Editing a minibinder against an RNA polymerase sigma factor domain protein

The starting design was a helical minibinder of 63 residues, set against an RNA polymerase sigma factor 70 region 4 type 2 domain-containing protein from Planctomycetia. All structures and binding changes here were computed, and none was measured.

Target sequence: MTPEMLANLISAHAAPLVLFARQWCALPDDVVQEAFVQLHLQQPPPDDPVAWLYRVVRNRAVSASRSDRRRRDRESRRAVDAGWFQPAPDGDRLDRIAAMDALQELPLPEREIIIAHLWGGLTFAQIGGLVDCSAATAFRRYQTALQQLRTRLGVSCPNSN

Starting design: MSEEIKEKWEKLKEYFEYLKEEGKLTDSLKEIFYKVEELYYKEGGDEAKLNIEINTFNFLALL

Structure prediction before any mutation:
């Protein structure tokens, strides 16, 4: 893999990979950095570097989340968790907050498909390889997850019906 | 700016006008759009932030 190819992959994919890894672990930047280091060292280079990156990041993020949970269980660290949940602002931004909250409420298997597709730009064939199903099944799960989001947003706001 | 981000911005501008004509722009969508515009024209622009905010716009618009 050439330095130019690696630099292009970092530029295009690092931020979506961080968002993806954050679904499992507290230090997603480290997970993503390690994945790019491993891609650079991989011999032979993977045929599909993007799909390879998402699989490596997924595996490392899951492993890191288990370690993070054990560490937090041993320690009470409110100051260390400065990103502790703050109350959402009131007013005209409730639809964004509600949508992101609904996304976080989805079960992780559905949530990761939404993030991989919409932020990561993965095709449903690539997502199928990532989560071990067919492309058609990945697409169906994506559509179902979107419908769940729309339903939750309707349920979370009593409609005037 | 990379050609990928330039293309995403042009498509976002077209999509914004479409949503405006359809009466589908929420205040959140307007806020994100103007944030993307500010980031895009900011000197030393942050492509990572642009990419995330553009995709967040598209997510919200799908709902």
């Amino acid at each position: 893999m050439t330095p130019e190819m690696l630099a292009n992959l970092i530029s295009a994919h690092a931020a979506p990979l961080v968002l993806f890894a954050r679904q499992w672990c507290a230090l997603p930047d480290d997970v993503v950095q390690e994945a790019f280091v491993q891609l650079h060292l991989q011999q032979p280079p993977p045929d599909d570097p993007v799909a390879w990156l998402y699989r490596v990041v997924r595996n490392r993020a899951v492993s890191a989340s288990r370690s993070d949970r054990r560490r937090r269980d041993r320690e009470s660290r409110r100051a260390v968790d400065a990103g502790w949940f703050q109350p959402a602002p009131d007013g005209d931004r409730l639809d964004r907050i509600a949508a992101m909250d609904a996304l976080q409420e989805l079960p992780l298997p559905e949530r990761e498909i939404i993030i991989a597709h919409l932020w990561g730009g993965l095709t449903f064939a690539q997502i199928g390889g990532l989560v071990d199903c067919s492309a058609a099944t990945a697409f169906r799960r994506y559509q179902t997850a979107l419908q769940q989001l729309r339903t939750r947003l309707g349920v979370s706001c009593p409609n005037s019906n | 700016m990379s050609e990928e981000i330039k293309e995403k911005w042009e498509k976002l501008k077209e999509y914004f006008e479409y949503l405006k004509e359809e009466g589908k722009l929420t205040d959140s969508l307007k806020e994100i759009f103007y944030k993307v515009e500010e980031l895009y024209y900011k000197e030393g622009g942050d492509e990572a932030k642009l990419n995330i905010e553009i995709n967040t716009f598209n997510f919200l618009a799908l709902l």

The binder met the target mainly through helix 3. Its F59 sat among target A99, M100, L103, L118, W119 and L149, while its L62 lay against L118 and its terminal L63 against L149 and L153. Binder N55 and T56 hydrogen-bonded to target W119, N51 bonded to the backbone of target A12, and I52 rested on target A15. Binder I32, E53 and L60 gathered around target R96, with E53 forming a salt bridge. From helix 2, D27, S28 and E31 faced the target's charged D92, D95 and R93.

Step 1 made I32L in helix 2, and computed binding went up. Isoleucine had rested against target R96, whereas leucine only grazed it. Elsewhere, binder I52 gained contact with target W119 and L63 lost contact with target L153. Leucine suits a helix better than a beta-branched residue does, so the benefit may have come from how the binder settled. I32L entered the working design.

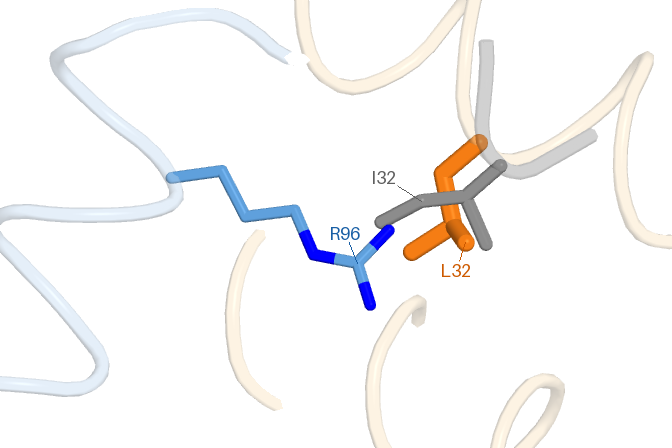
I32L beside target R96, with the old side chain in gray, the new one in orange and the target residue in blue. Dashes in these pictures mark polar contacts in a single prediction; only those that persist from model to model count as bonds in the text.

Step 2 combined E31D in helix 2 with L63K at the C-terminus, and predicted affinity was far lower. E31 had lain against target R93 and L63 against target L149. The variant could not be placed reliably, so its contacts were unknown. A shorter acid and a charge beside a hydrophobic patch were both plausible causes. Neither edit was kept.

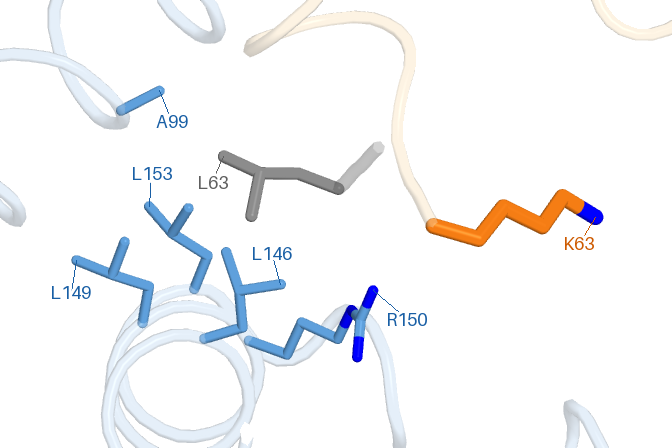
L63K, overlaid on the earlier design's pose, near target A99, L149 and L153.

Step 3, I52V in helix 3, scored far below the working design. Isoleucine had fitted against target A15 and W119, with a backbone hydrogen bond to W119. Valine made only faint contact with either. Since it is just one carbon smaller, this hydrophobic spot seemed to need the full reach of isoleucine. I52 stayed.

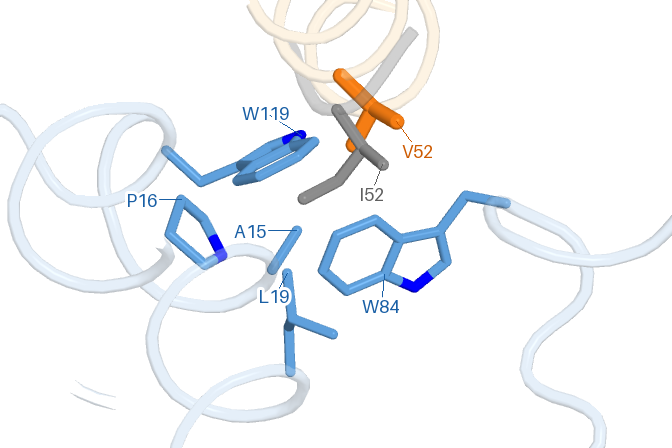
I52V among target A15, P16, L19, W84 and W119.

Step 4 paired E47L with L60K, both in helix 3, and computed binding dropped sharply. E47 had only brushed target S11, while L60 had leaned on target R96. No dependable binding arrangement emerged for the variant. Lysine next to arginine could be repulsive, but its effect could not be separated from that of E47L. Both were dropped.

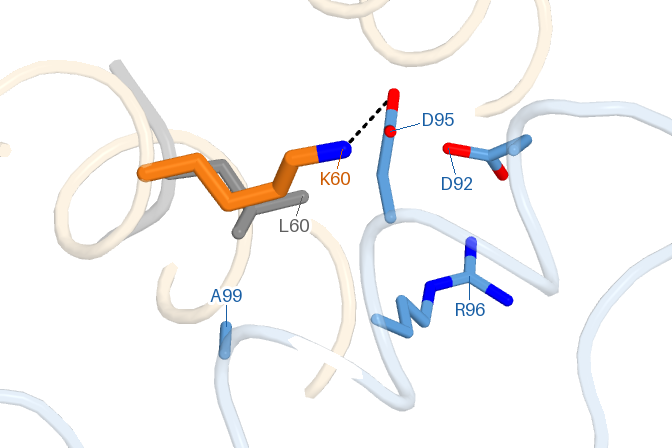
L60K near target D92, D95, R96 and A99.

With N55T in helix 3, step 5 gave a design expected to be a much weaker binder. Threonine still touched target L118 and W119, but lacked asparagine's hydrogen bond to the W119 backbone. The neighbouring binder T56 also lost its bond to W119, suggesting that a branched side chain had disturbed the seating of the helix. The edit was discarded.

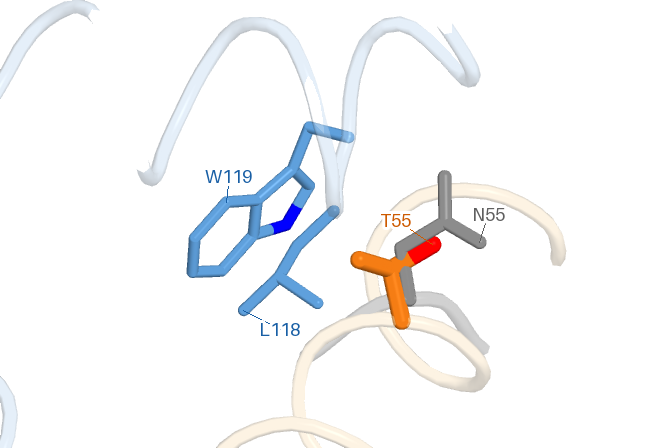
N55T beside target L118 and W119.

Step 6 introduced S28Q in helix 2 and N58Q in helix 3, and predicted affinity was about the same. Q28 kept serine's hydrogen bond to target D95 and lay against D95 instead of R93, while Q58 just reached target L118. Binder E4, N51 and I52 gained contacts with target A12, P16 and L19, respectively, and E31 stopped resting on target R93. The rearrangement brought no clear advantage and was not kept.

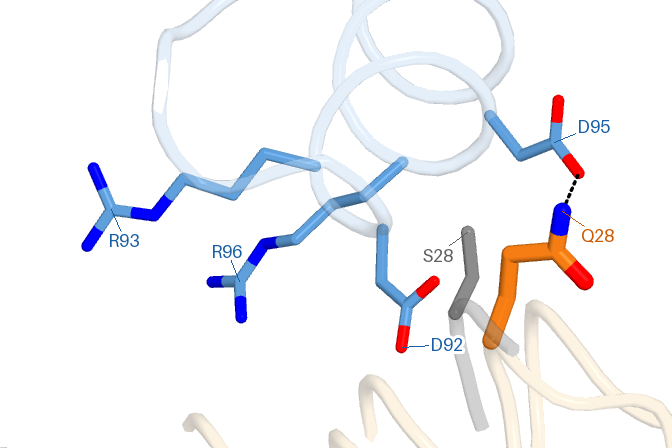
S28Q near target D92, R93, D95 and R96.

Step 7 put E4P in helix 1 together with L63K, a pair predicted to be very harmful. E4 had skimmed target A12 and L63 had sat against target L149, but the variant's placement was too uncertain to read. Lysine at 63 had now accompanied a large predicted loss twice, though never alone, and proline could itself have disrupted helix 1. The working design was unchanged.

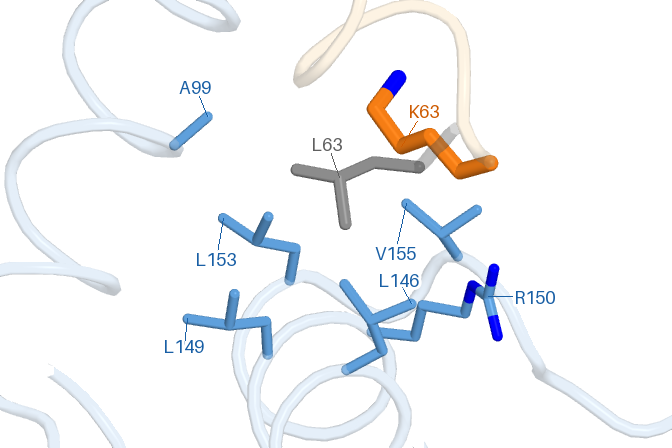
L63K, superimposed on the earlier design's pose, near target L146, L149, R150 and L153.

Step 8 made S28A in helix 2 and N55G in helix 3, and the variant scored above the working design. A28 gave up the hydrogen bond to target D95 and the contact with R93, only grazing D92. G55 lost the bond to the target W119 backbone and made little contact with L118 or W119. Meanwhile, binder E4, N51 and I52 settled against target A12, P16 and L19.

Smaller side chains may have allowed a closer fit, although the same added contacts had appeared without benefit in step 6. Neither edit could be credited alone. Asparagine's hydrogen bond was dispensable in this pairing, which made threonine's shape a likelier explanation for step 5. Both edits joined I32L in the working design.

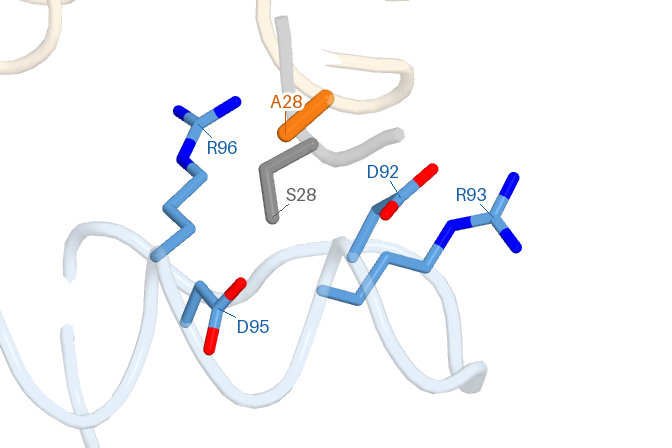
S28A near target D92, R93, D95 and R96.

Step 9 placed A48S and A61S in helix 3, and computed binding hardly moved. Where A48 had lightly touched target A15, serine hydrogen-bonded to the backbone of target S11. Position 61 had no lasting target contact as either residue. The new bond gave no evident gain, and neither edit was retained.

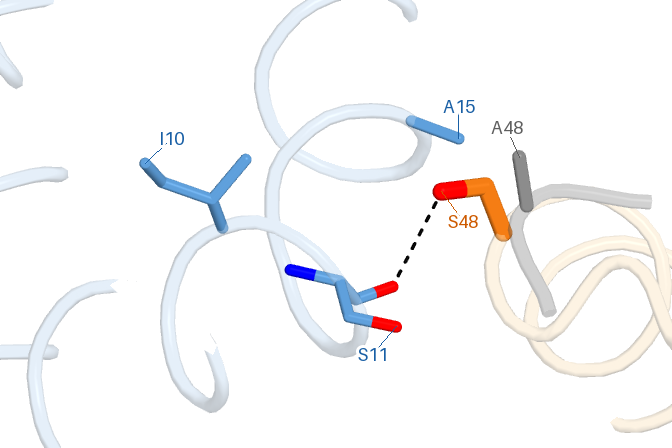
A48S beside target I10, S11 and A15.

In step 10, A48S came with I5A in helix 1, and the pair was predicted to be harmless. Position 5 stayed off the interface, while S48 bonded to the backbone of target S11, A14 and A15. Contacts with target A12 and P16 passed from binder E4 and N51 to E47 and I52, apparently an even exchange. The pair was not adopted.

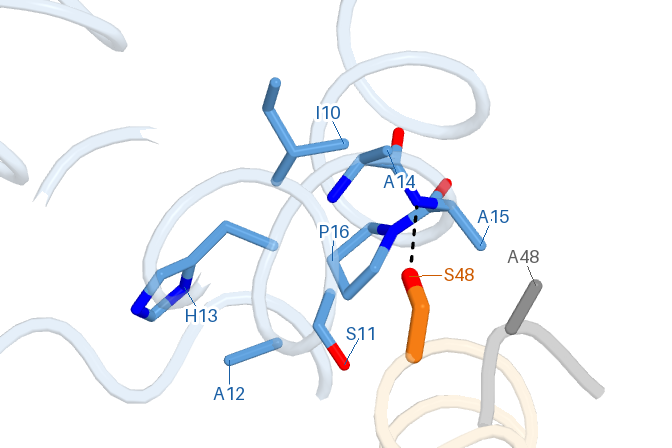
A48S along the target stretch from I10 to P16.

Step 11 tested A48S alone, and predicted affinity was lower. Serine again replaced a faint contact at target A15 with hydrogen bonding to the target S11 backbone, so the contacts did not explain the loss. One possibility was that taking a hydroxyl out of water cost as much as the bonding returned, or more. A48 stayed.

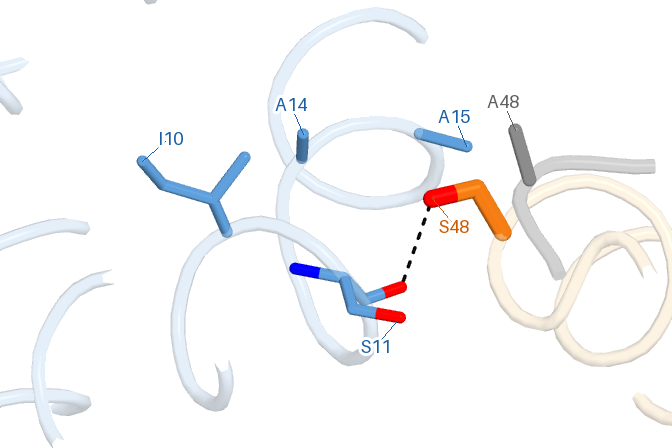
A48S near target I10, S11, A14 and A15.

Step 12 was L63Q, and computed binding went down steeply. The terminal leucine had nestled against target A99, L149 and L153. Glutamine still reached those leucines but lost A99, and it brought a polar amide onto a nonpolar surface. This isolated edit suggested that position 63 needed hydrophobic character, consistent with the lysine variants. It was rejected.

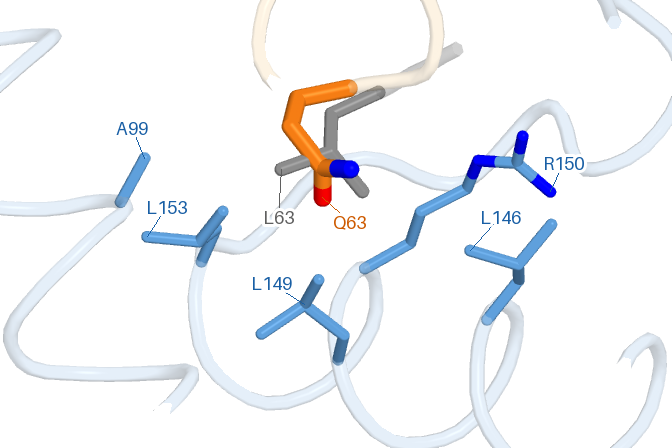
L63Q among target A99, L146, L149, R150 and L153.

Step 13, E47P, scored level with the working design. Glutamate had made glancing contact with target S11 and A12, and proline sat more firmly against S11. The position lies near the start of helix 3, where proline is often tolerated, which may be why it cost nothing. It was not carried forward.

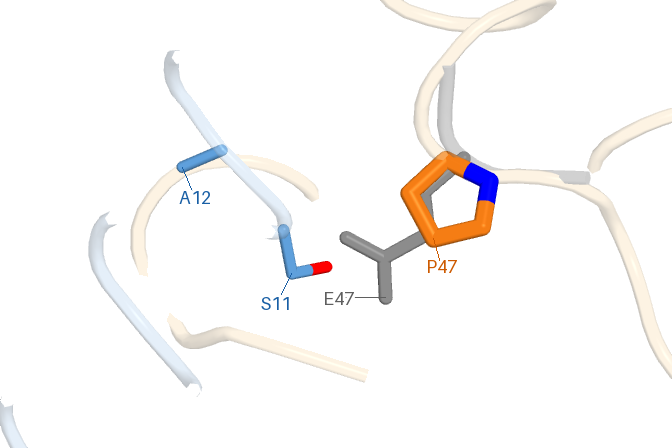
E47P beside target S11 and A12.

Step 14 made L63I and left predicted affinity essentially unchanged. Isoleucine preserved the contacts with target A99, L149 and L153 and added one with R150. The patch appeared to accept a different shape as long as the side chain remained nonpolar. The working design kept leucine.

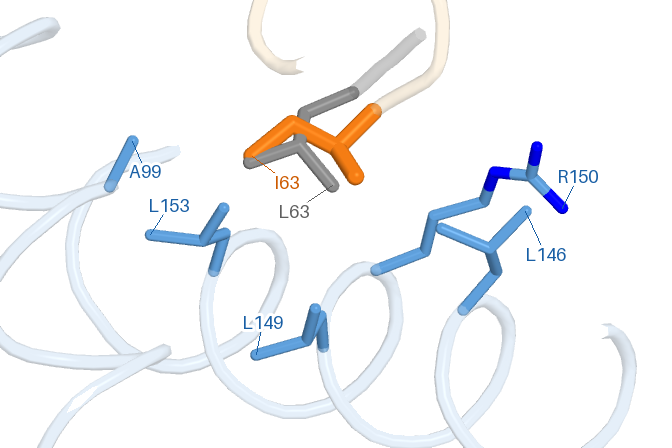
L63I among target A99, L146, L149, R150 and L153.

Step 15 brought A28H to helix 2, an edit predicted to be neutral. Alanine had scarcely reached target D92, whereas histidine lay against target R93, D95 and R96 and hydrogen-bonded to D95. Extra contact with this charged stretch seemed to be worth little, and a small residue was evidently not required at 28. Alanine remained.

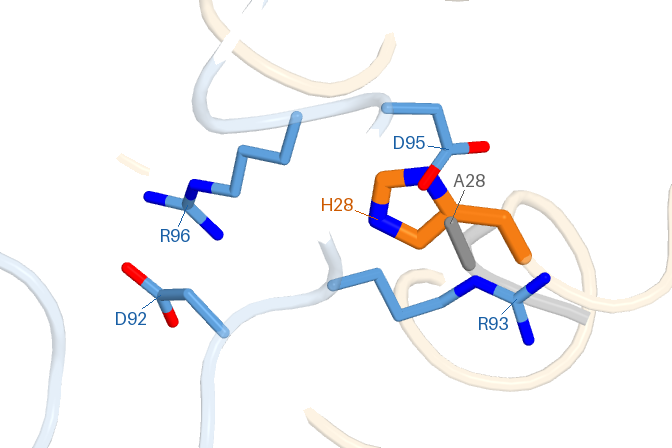
A28H near target D92, R93, D95 and R96.

Step 16 joined V36A in helix 2 with A48S, and the result was expected to be a weaker binder. S48 bonded to the backbone of target I10, S11, A14 and A15 and pressed against A15. Binder I52 gained target P16, while E4 lost target A12. Position 36 had no consistent target contact, so any effect there was probably through the binder's own fold. Since A48S had also scored lower alone, V36A could not be blamed. Both were set aside.

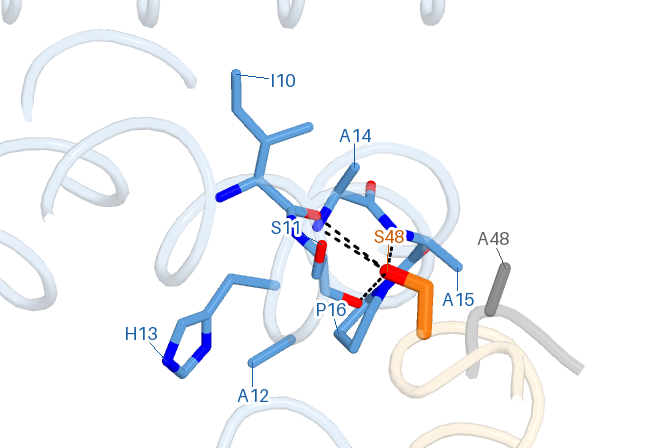
A48S alongside target residues I10 through P16.

After L63V in step 17, computed binding held about steady. Valine stayed against target L149 and L153 but no longer reached A99. Glutamine had shown the same contacts with a large predicted loss, so polarity looked a better explanation for step 12 than the missing A99 contact. Leucine was kept.

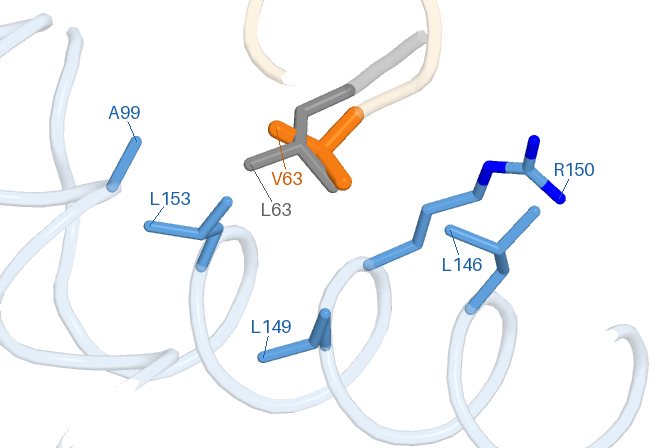
L63V among target A99, L146, L149, R150 and L153.

Step 18 made L60D in helix 3, and predicted affinity was much lower. Leucine had lain along target R96. Aspartate formed a salt bridge with it instead, and binder I52 lost contact with target L19. Nonpolar contact with the arginine's long side chain was probably worth more than another charge partner, particularly with binder E53 already paired to it. The edit was not kept.

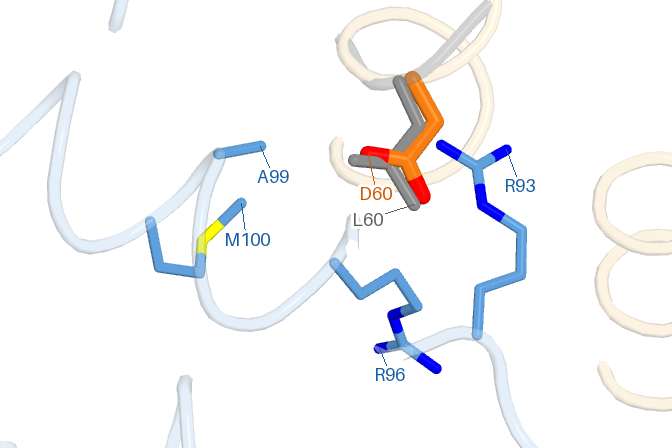
L60D near target R93, R96, A99 and M100.

The best design overall was the working design from step 8, carrying I32L, S28A and N55G. It was expected to be a far stronger binder than the starting design, and its interface was predicted with confidence.

Final design: MSEEIKEKWEKLKEYFEYLKEEGKLTDALKELFYKVEELYYKEGGDEAKLNIEIGTFNFLALL

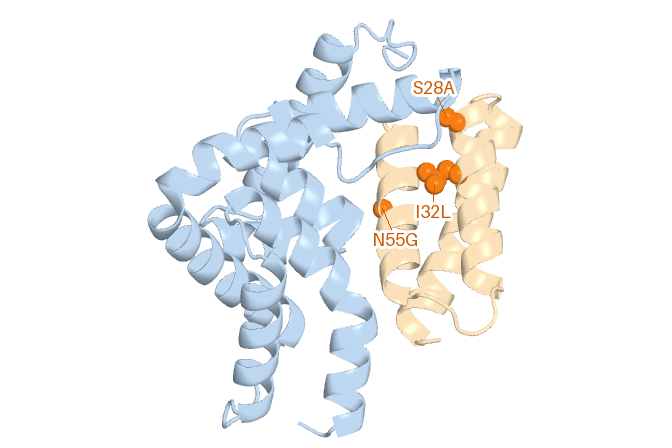
The final complex, with the target in pale blue, the binder in pale orange and the side chains that differ from the start as orange spheres.

Taken together, the predictions favored a binder that presents hydrophobic side chains along helix 3 and its tail. Binder F59, never edited, sat in the target pocket of A99, M100, L103, I114, L118, W119 and L149, with binder L62 alongside. Position 52 favored isoleucine over the shorter valine near target A15, L19 and W119, and position 60 favored leucine against target R96. Position 63 accepted leucine, isoleucine or valine against target L149 and L153. Polar links ran from binder E4 to target H13, E31 to R93, N51 to A12, E53 to R96 and T56 to W119, though none was tested alone.

Around that core, the predictions favored leucine at 32, alanine at 48, and glycine at 55 together with alanine at 28, where histidine did equally well. They argued against threonine at 55, an acid at 60 and a polar side chain at 63, and, less certainly, against lysine at 60 or 63. Adding hydrogen bonds at 28 or 48, or a salt bridge at 60, never raised predicted affinity, so keeping the nonpolar fit appeared to matter more on this target than adding polar contacts.